Mutational analysis of a nanobody designed against a DNA-binding protein

The target is a DNA-binding protein from Chloroflexota.

Target sequence: MEGSNLIPLSEAAKYLGISRQRLHQLIANKQIQAIRLGRYHYIEKAELERYLQLPVGRPYAPRTTDNNSLDN

Starting nanobody, numbered sequentially along the chain: EVQLQESGGGLVQAGGSLRLSCAASGSIDRNNPMGWYRQAPGKQREVVAVITNGGSTLYVDSVKGRFTISRDNAKNTVYLQMNSLKPEDTAVYYCNVIQDGPRLTHEWGKGTLVTVSS

Co-folded model of the target and the binder:
């Protein structure tokens, strides 16, 4: 694991598209695991990848039209 | 609402290259990160690369050094340059934008198939 494997919270928040306050809430709620090194907190790259892959919005073809209608 | 349209997929031999493009339209916040995910047959979707509006990039280790994500914020377009392609890169590739809300919400494109033959 080279130097890009620990991501500071400020950068992790940018990859997630959320505020740092929102990220702290996710960490406090145990939805994202953070690592403390001295006085700073980091997220492992693998943990960030795990969270990015969670199925909040599914990759299936979500219903965006009434294509299941058999009758008009 | 955000609409995402991928292009650039196709059949390519191992060692080859492809460039994927994804144009975003509709109610998009240009500050949101954009990315590429892929789903191989019988497998779960995985992140490939993410790019912030500031240009910082994150790559999964299996593509690092071979794939390059870039974005053109003026066009709301994200690109994935895929070099040195391998058969294990075969998947449907999905463009993505992440929107902040009560829960993190992914907006997905329809996907573009990339097939890498040996």
């Amino acid at each position: 694991m080279e130097g890009s494997n620990l991501i500071p919270l400020s950068e992790a928040a940018k990859y997630l598209g959320i505020s740092r306050q929102r990220l702290h809430q996710l960490i406090a709620n145990k939805q994202i695991q953070a690592i403390r090194l001295g006085r700073y907190h980091y997220i492992e790259k693998a943990e960030l990848e795990r969270y990015l892959q969670l199925p909040v919005g599914r990759p299936y073809a979500p219903r965006t039209t009434d294509n299941n209608s058999l009758d008009n | 609402e955000v609409q995402l349209q991928e292009s650039g997929g196709g059949l390519v031999q191992a060692g080859g290259s492809l460039r994927l493009s994804c144009a975003a339209s509709g109610s998009i916040d240009r500050n949101n990160p954009m990315g590429w995910y892929r789903q191989a047959p019988g497998k779960q979707r995985e992140v490939v690369a993410v790019i912030t509006n500031g240009g910082s990039t994150l790559y999964v280790d299996s593509v690092k050094g071979r794939f390059t994500i870039s974005r053109d914020n003026a066009k709301n377009t994200v690109y994935l340059q895929m070099n040195s392609l391998k058969p294990e890169d075969t998947a449907v590739y999905y463009c993505n934008v992440i929107q902040d809300g009560p829960r993190l919400t992914h907006e997905w494109g329809k996907g573009t198939l990339v097939t890498v033959s040996s």

All structures here are computed, and every effect on binding is a prediction drawn from them rather than a measurement.

There is reason to expect that P33L/P102Q makes binding to the target much weaker than in the starting design. Binder P33, in CDR1, rests against target Y15 and G17, while the backbone of P102, in CDR3, hydrogen-bonds to target R22. The mutant has no reliable bound model. Removing two prolines may loosen the loops, but neither mutation can be blamed individually, and the starting design remains the current lead.

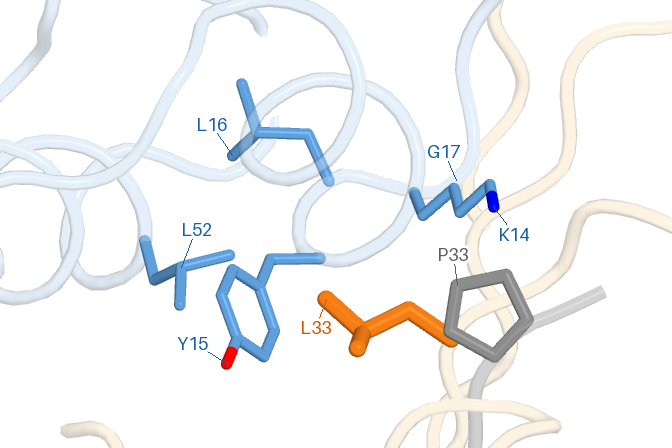
P33L beside target K14, Y15, L16, G17 and L52, with the old side chain in gray, the new one in orange and target residues in blue. Dashes in these pictures mark polar contacts in a single prediction; the text follows the consensus of the predictions, so the two can differ.

In the V50E mutant, the predicted interaction with the target is greatly weakened. V50, in CDR2, lies against Y15 on a target helix, and with glutamate the nanobody cannot be placed with confidence. A charge is probably costly where a small hydrophobic group covered an aromatic ring.

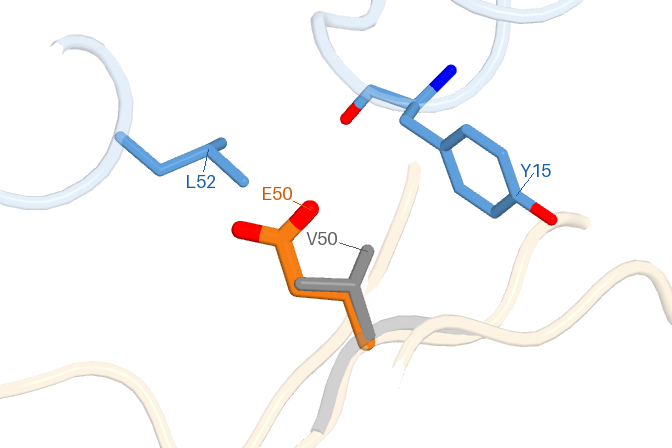
V50E laid onto the earlier pose, with target Y15 and L52.

The takeaway for L58V/R103D is that predicted binding deteriorates sharply. L58, in CDR2, contacts target Y15 and K45, whereas R103, in CDR3, only grazes target R22. No dependable complex emerges. Valine may be too short to reach both of leucine's partners, although the accompanying charge reversal could also contribute.

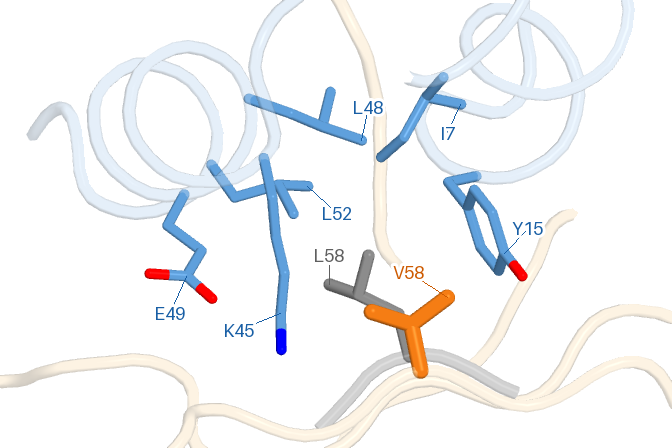
L58V laid onto the earlier pose, among target residues including Y15, K45 and L48.

D100V can be expected to make binding much weaker. In the current lead, D100 of CDR3 sits against I18 in a target loop. Valine might seem a natural partner for isoleucine, yet the mutant finds no convincing placement, suggesting that the charge or polarity of aspartate matters here.

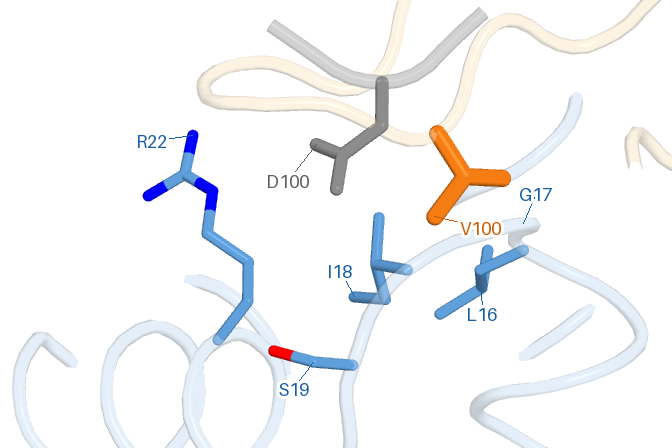
D100V superimposed on the earlier pose, near target G17, I18, S19 and R22.

In the T52R mutant, the modelled interaction is severely weakened. T52, in CDR2, fits against target K14 and Y15. Arginine would bring a long, positively charged side chain next to that lysine, so crowding and repulsion are both plausible, though the complex is too uncertain to distinguish them.

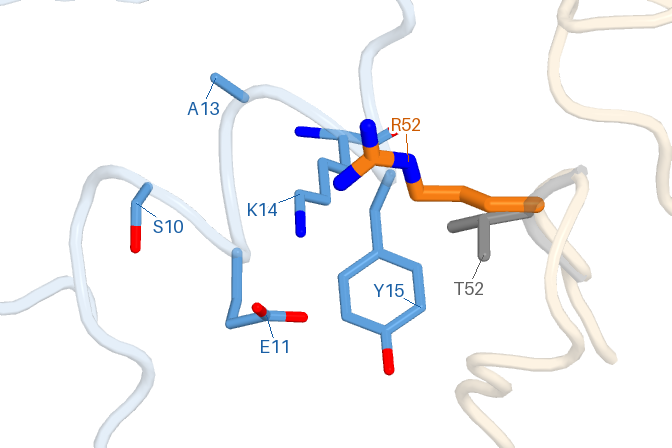
T52R laid onto the earlier pose, near target E11, K14 and Y15.

For G101K/L104I, the takeaway is that predicted binding improves. Within CDR3, G101 only brushed target R22, and the lysine replacing it makes no persistent contact. L104 lay against target Y51, whereas I104 meets target I18, R22 and V56 and forms a backbone-to-backbone hydrogen bond with target G57. Elsewhere, binder V60 gains contact with target E49 and binder I98 with target L16, while binder H106 loses its hydrogen bond to the backbone of target L52. The branched isoleucine may help seat CDR3 against the target loops, but replacing a flexible glycine could also reshape it, so the credit belongs to the pair. Both mutations are carried forward in the current lead.

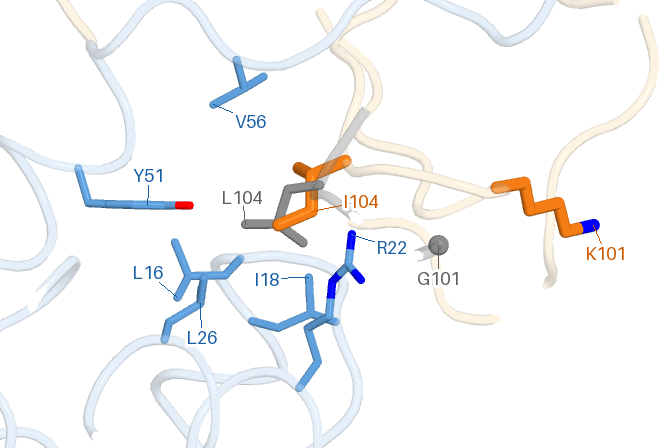
G101K/L104I with target L16, I18, R22, L26, Y51 and V56.

There is reason to expect that adding T105D makes binding stronger. T105, in CDR3, rested on target G57, while D105 has only a glancing contact with target R58. The nanobody shifts on the target, bringing binder V47 and I98 against target L52 and binder P102 against target V56. In exchange, binder P33, L58 and I104 lose their respective contacts with target Y15, L48 and I18. An acid near arginine may be electrostatically favorable, but no salt bridge is seen there, and the gain may instead come from the rearranged hydrophobic packing. T105D joins the current lead.

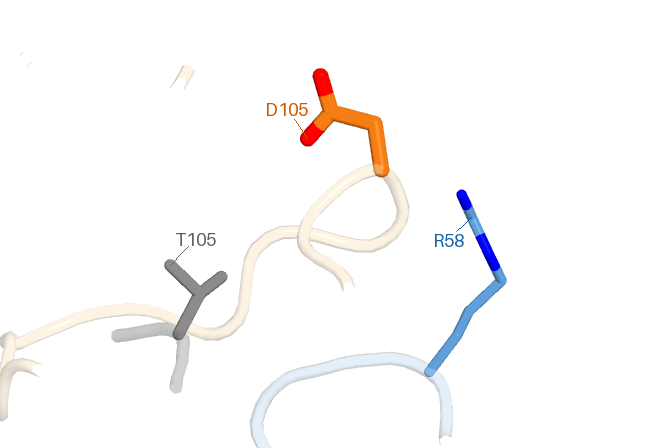
T105D beside target R58, with the previous binder laid onto the new pose.

In the T52K mutant, the predicted interaction is far weaker than in this new lead. Binder T52 still contacts target K14 and Y15 after the shift, and lysine leaves no trustworthy bound arrangement. Together with T52R, this suggests that a long, basic side chain is poorly suited to the surface around target K14.

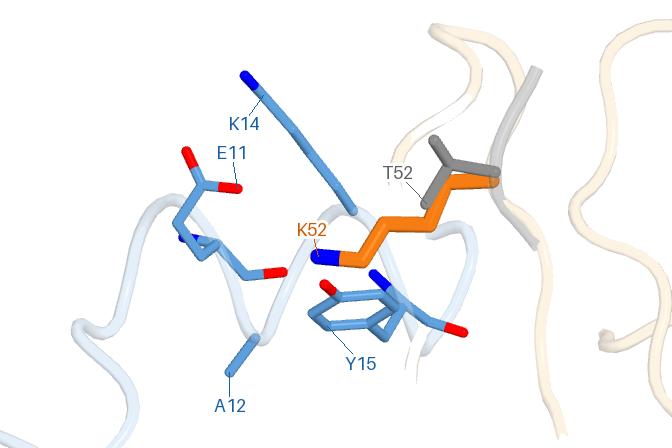
T52K superimposed on the earlier pose, with target E11, A12, K14 and Y15.

The conclusion for P33F is that computed binding deteriorates greatly. Binder P33 now touches only target G17, and the mutant cannot be positioned reliably. Packing against glycine implies a close approach to the target backbone, where a phenyl ring may not fit. The loss of proline's constraint on CDR1 may matter as well.

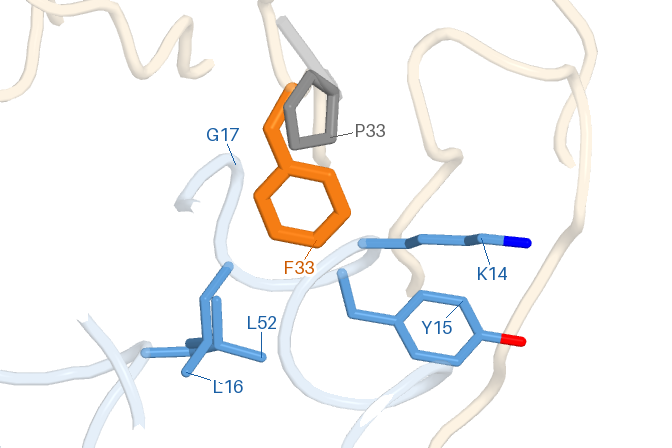
P33F laid onto the earlier pose, near target Y15, L16 and G17.

T57Y/P102M is expected to make binding much weaker. T57, in CDR2, hydrogen-bonds through its backbone to target Y15, and binder P102 lies against target V56. Both replacements are larger and could disturb their loops, but without a credible model of the complex their effects cannot be traced or separated.

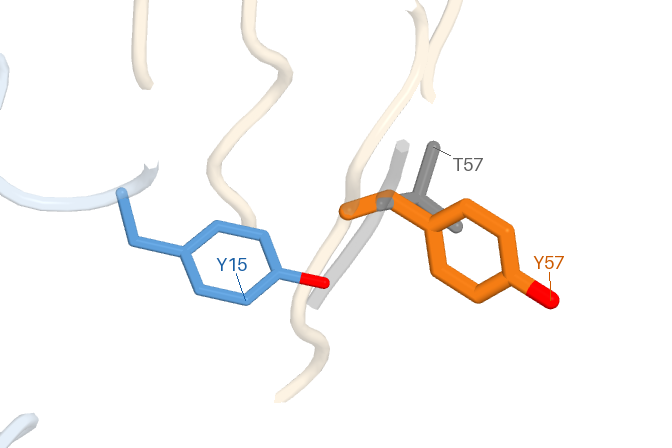
T57Y laid onto the earlier pose, beside target Y15.

In the P33A/T52Y mutant, the modelled interaction is weakened. Binder A33 touches target Y15 where proline touched G17, and binder Y52 keeps threonine's contact with target K14 but loses that with Y15. Binder N31 gains a hydrogen bond to the backbone of target I18, and binder L58 regains target L48, while binder P102 leaves target V56. The new contacts apparently do not compensate, perhaps because compact threonine fits target K14 and Y15 better than tyrosine does. Either mutation could be responsible, and neither is kept.

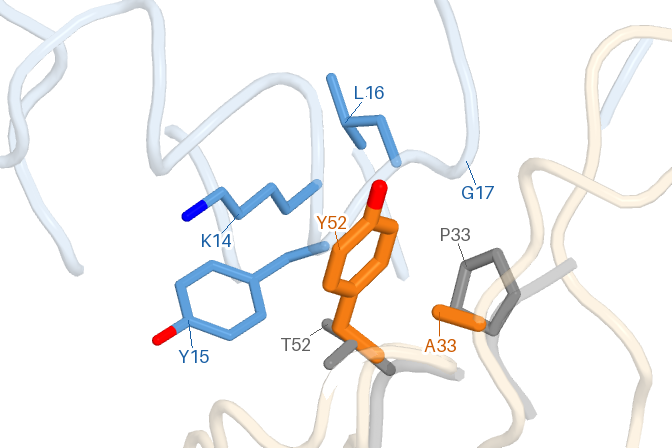
P33A/T52Y with target K14, Y15, L16 and G17.

The takeaway for S56Y/I98M is that predicted binding falls steeply. S56, in CDR2, is among the binder residues surrounding target Y15, and I98, in CDR3, spans target L16 and L52. The mutant has no well-defined binding mode. Tyrosine may crowd the first site, or flexible methionine may fit the two leucines less well than isoleucine.

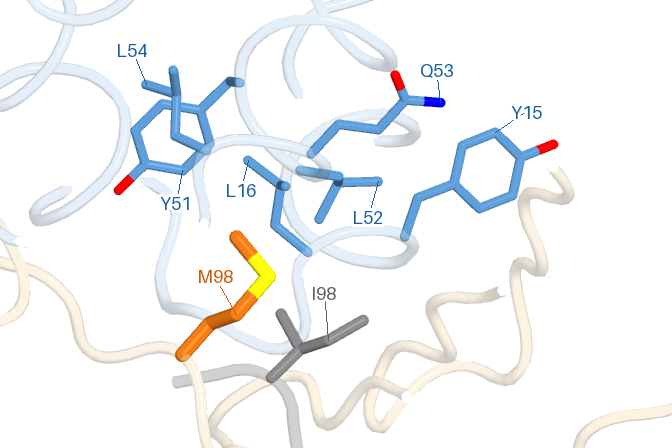
I98M among target residues including Y15, L16, Y51 and L52.

There is reason to expect that T57A makes binding neither appreciably stronger nor weaker. Alanine retains the hydrogen bond to target Y15, as is reasonable for a bond made by the binder's main chain. In CDR3, K101 gains contacts with target Y51 and V56, including a hydrogen bond to the Y51 backbone, while P102 loses target V56. These changes bring no clear net benefit, and the current lead keeps T57.

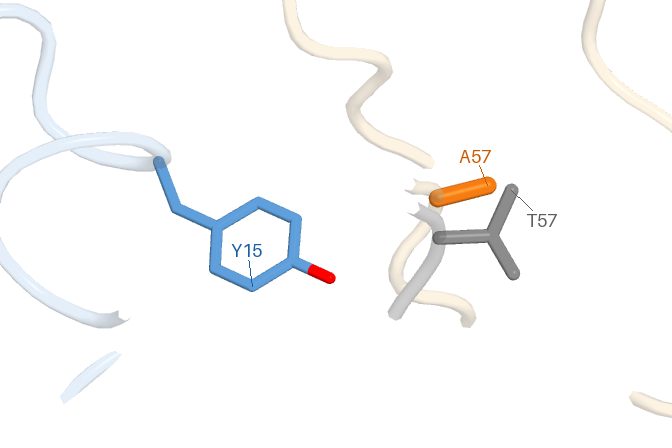
T57A beside target Y15.

In the Y59L mutant, the predicted interaction is essentially preserved. This CDR2 position also binds through its backbone, and leucine maintains the hydrogen bond that tyrosine made to target K45. The aromatic ring therefore seems dispensable for the interface. Binder P102 again loses target V56, and the mutation is not carried forward.

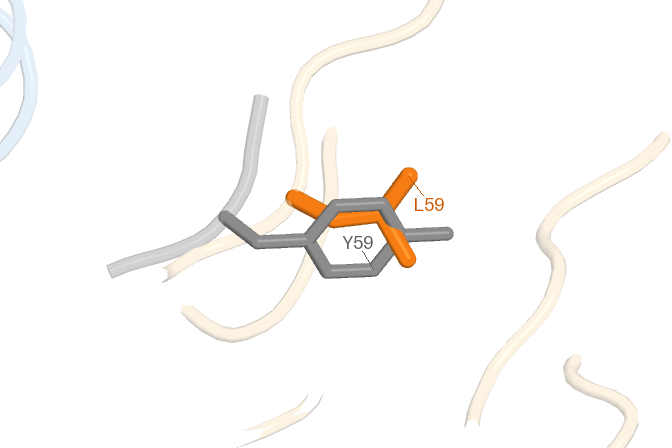
Y59L, with no target residue near enough to be drawn.

For T57L, the conclusion is that predicted binding deteriorates severely. The backbone hydrogen bond to target Y15 survives, but the nanobody shifts and binder P102 parts from target V56. That contact was also lost without penalty in T57A and Y59L, so the contacts do not explain the decline. Since alanine is tolerated and the mutant containing T57Y also fared poorly, added bulk at position 57 may disturb the seating of CDR2.

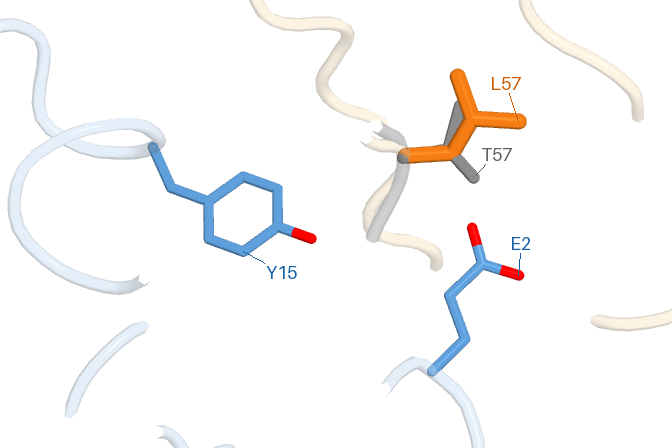
T57L with target E2 and Y15.

D100Y can be expected to make binding far weaker. In the current lead, binder D100 lies against target I18 and R22 and forms a salt bridge with the arginine. Tyrosine removes the charge and adds a large ring, and no reliable complex results. As valine was also unfavorable, even before this salt bridge appeared, the position seems to prefer a small acidic residue, possibly for loop shape as well as charge pairing.

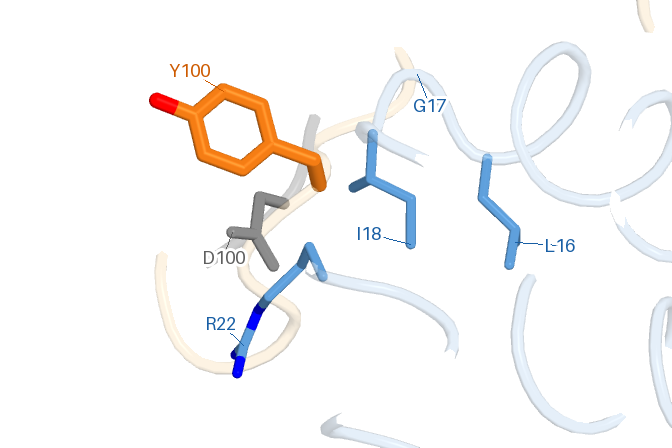
D100Y superimposed on the earlier pose, with target L16, G17, I18 and R22.

In the P102R mutant, the modelled interaction is strengthened. Proline contacted target V56, whereas arginine lies against target R22, a pairing of like charges that does not by itself explain a gain. The neighboring binder K101, however, now packs against target Y51 and hydrogen-bonds to the backbones of target Y51 and L54. Binder D100 loses its packing against target R22 but keeps the salt bridge. Arginines can stack despite their charge, and this substitution may also let CDR3 settle with K101 better anchored. That remains an inference, since K101 gained some of these contacts in T57A without benefit, and the double mutants containing P102Q or P102M fared badly. P102R is retained.

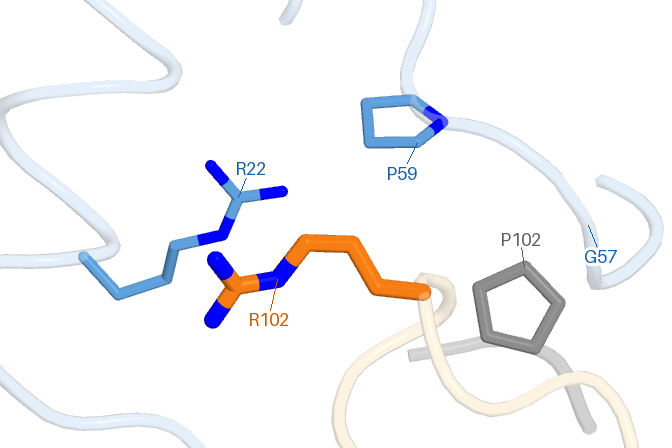
P102R with target R22, G57 and P59, the previous binder being laid onto the new pose.

The best design overall is therefore G101K/P102R/L104I/T105D, with all its mutations in CDR3. Its interface is modelled with confidence, and it is predicted to bind far better than the starting nanobody.

Final sequence: EVQLQESGGGLVQAGGSLRLSCAASGSIDRNNPMGWYRQAPGKQREVVAVITNGGSTLYVDSVKGRFTISRDNAKNTVYLQMNSLKPEDTAVYYCNVIQDKRRIDHEWGKGTLVTVSS

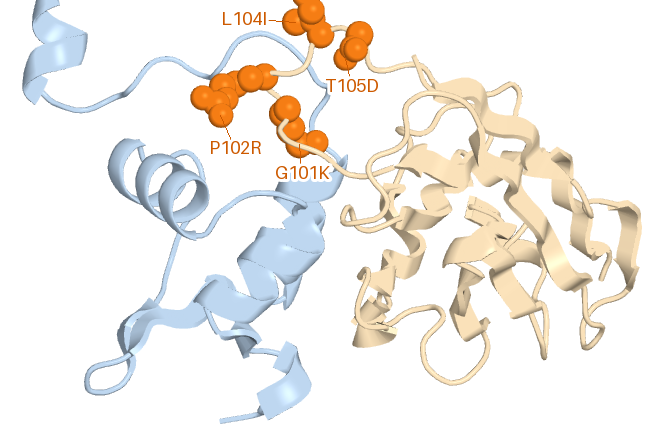
The whole final complex, with the target in pale blue, the binder in pale orange and side chains that differ from the start as orange spheres.

The predictions favor a binder that surrounds target Y15 with compact, uncharged CDR2 side chains, namely V50, T52, S56 and L58, and keeps P33 against target G17. Binder positions 57 and 59 supply backbone hydrogen bonds to target Y15 and K45. The former appears to need a small residue such as threonine or alanine, while the latter accepts tyrosine or leucine. The framework engages the target helix bearing K45, E49, L52 and Q53 through hydrophobic V47 and V60, a hydrogen bond from Y37 and a salt bridge from D61, although none of these binder positions is tested by mutation.

In CDR3, the predictions favor hydrophobic I98 against target L16 and L52, acidic D100 paired with target R22, and the combination of K101, R102, I104 and D105. In that setting, binder K101 hydrogen-bonds to the target backbone at Y51, L52, L54 and G57, binder R102 lies along target R22, and binder I104 rests on target G57. They argue against an acid at binder position 50, long basic residues at 52, bulky residues at 33 or 57, and hydrophobic or aromatic replacements for D100.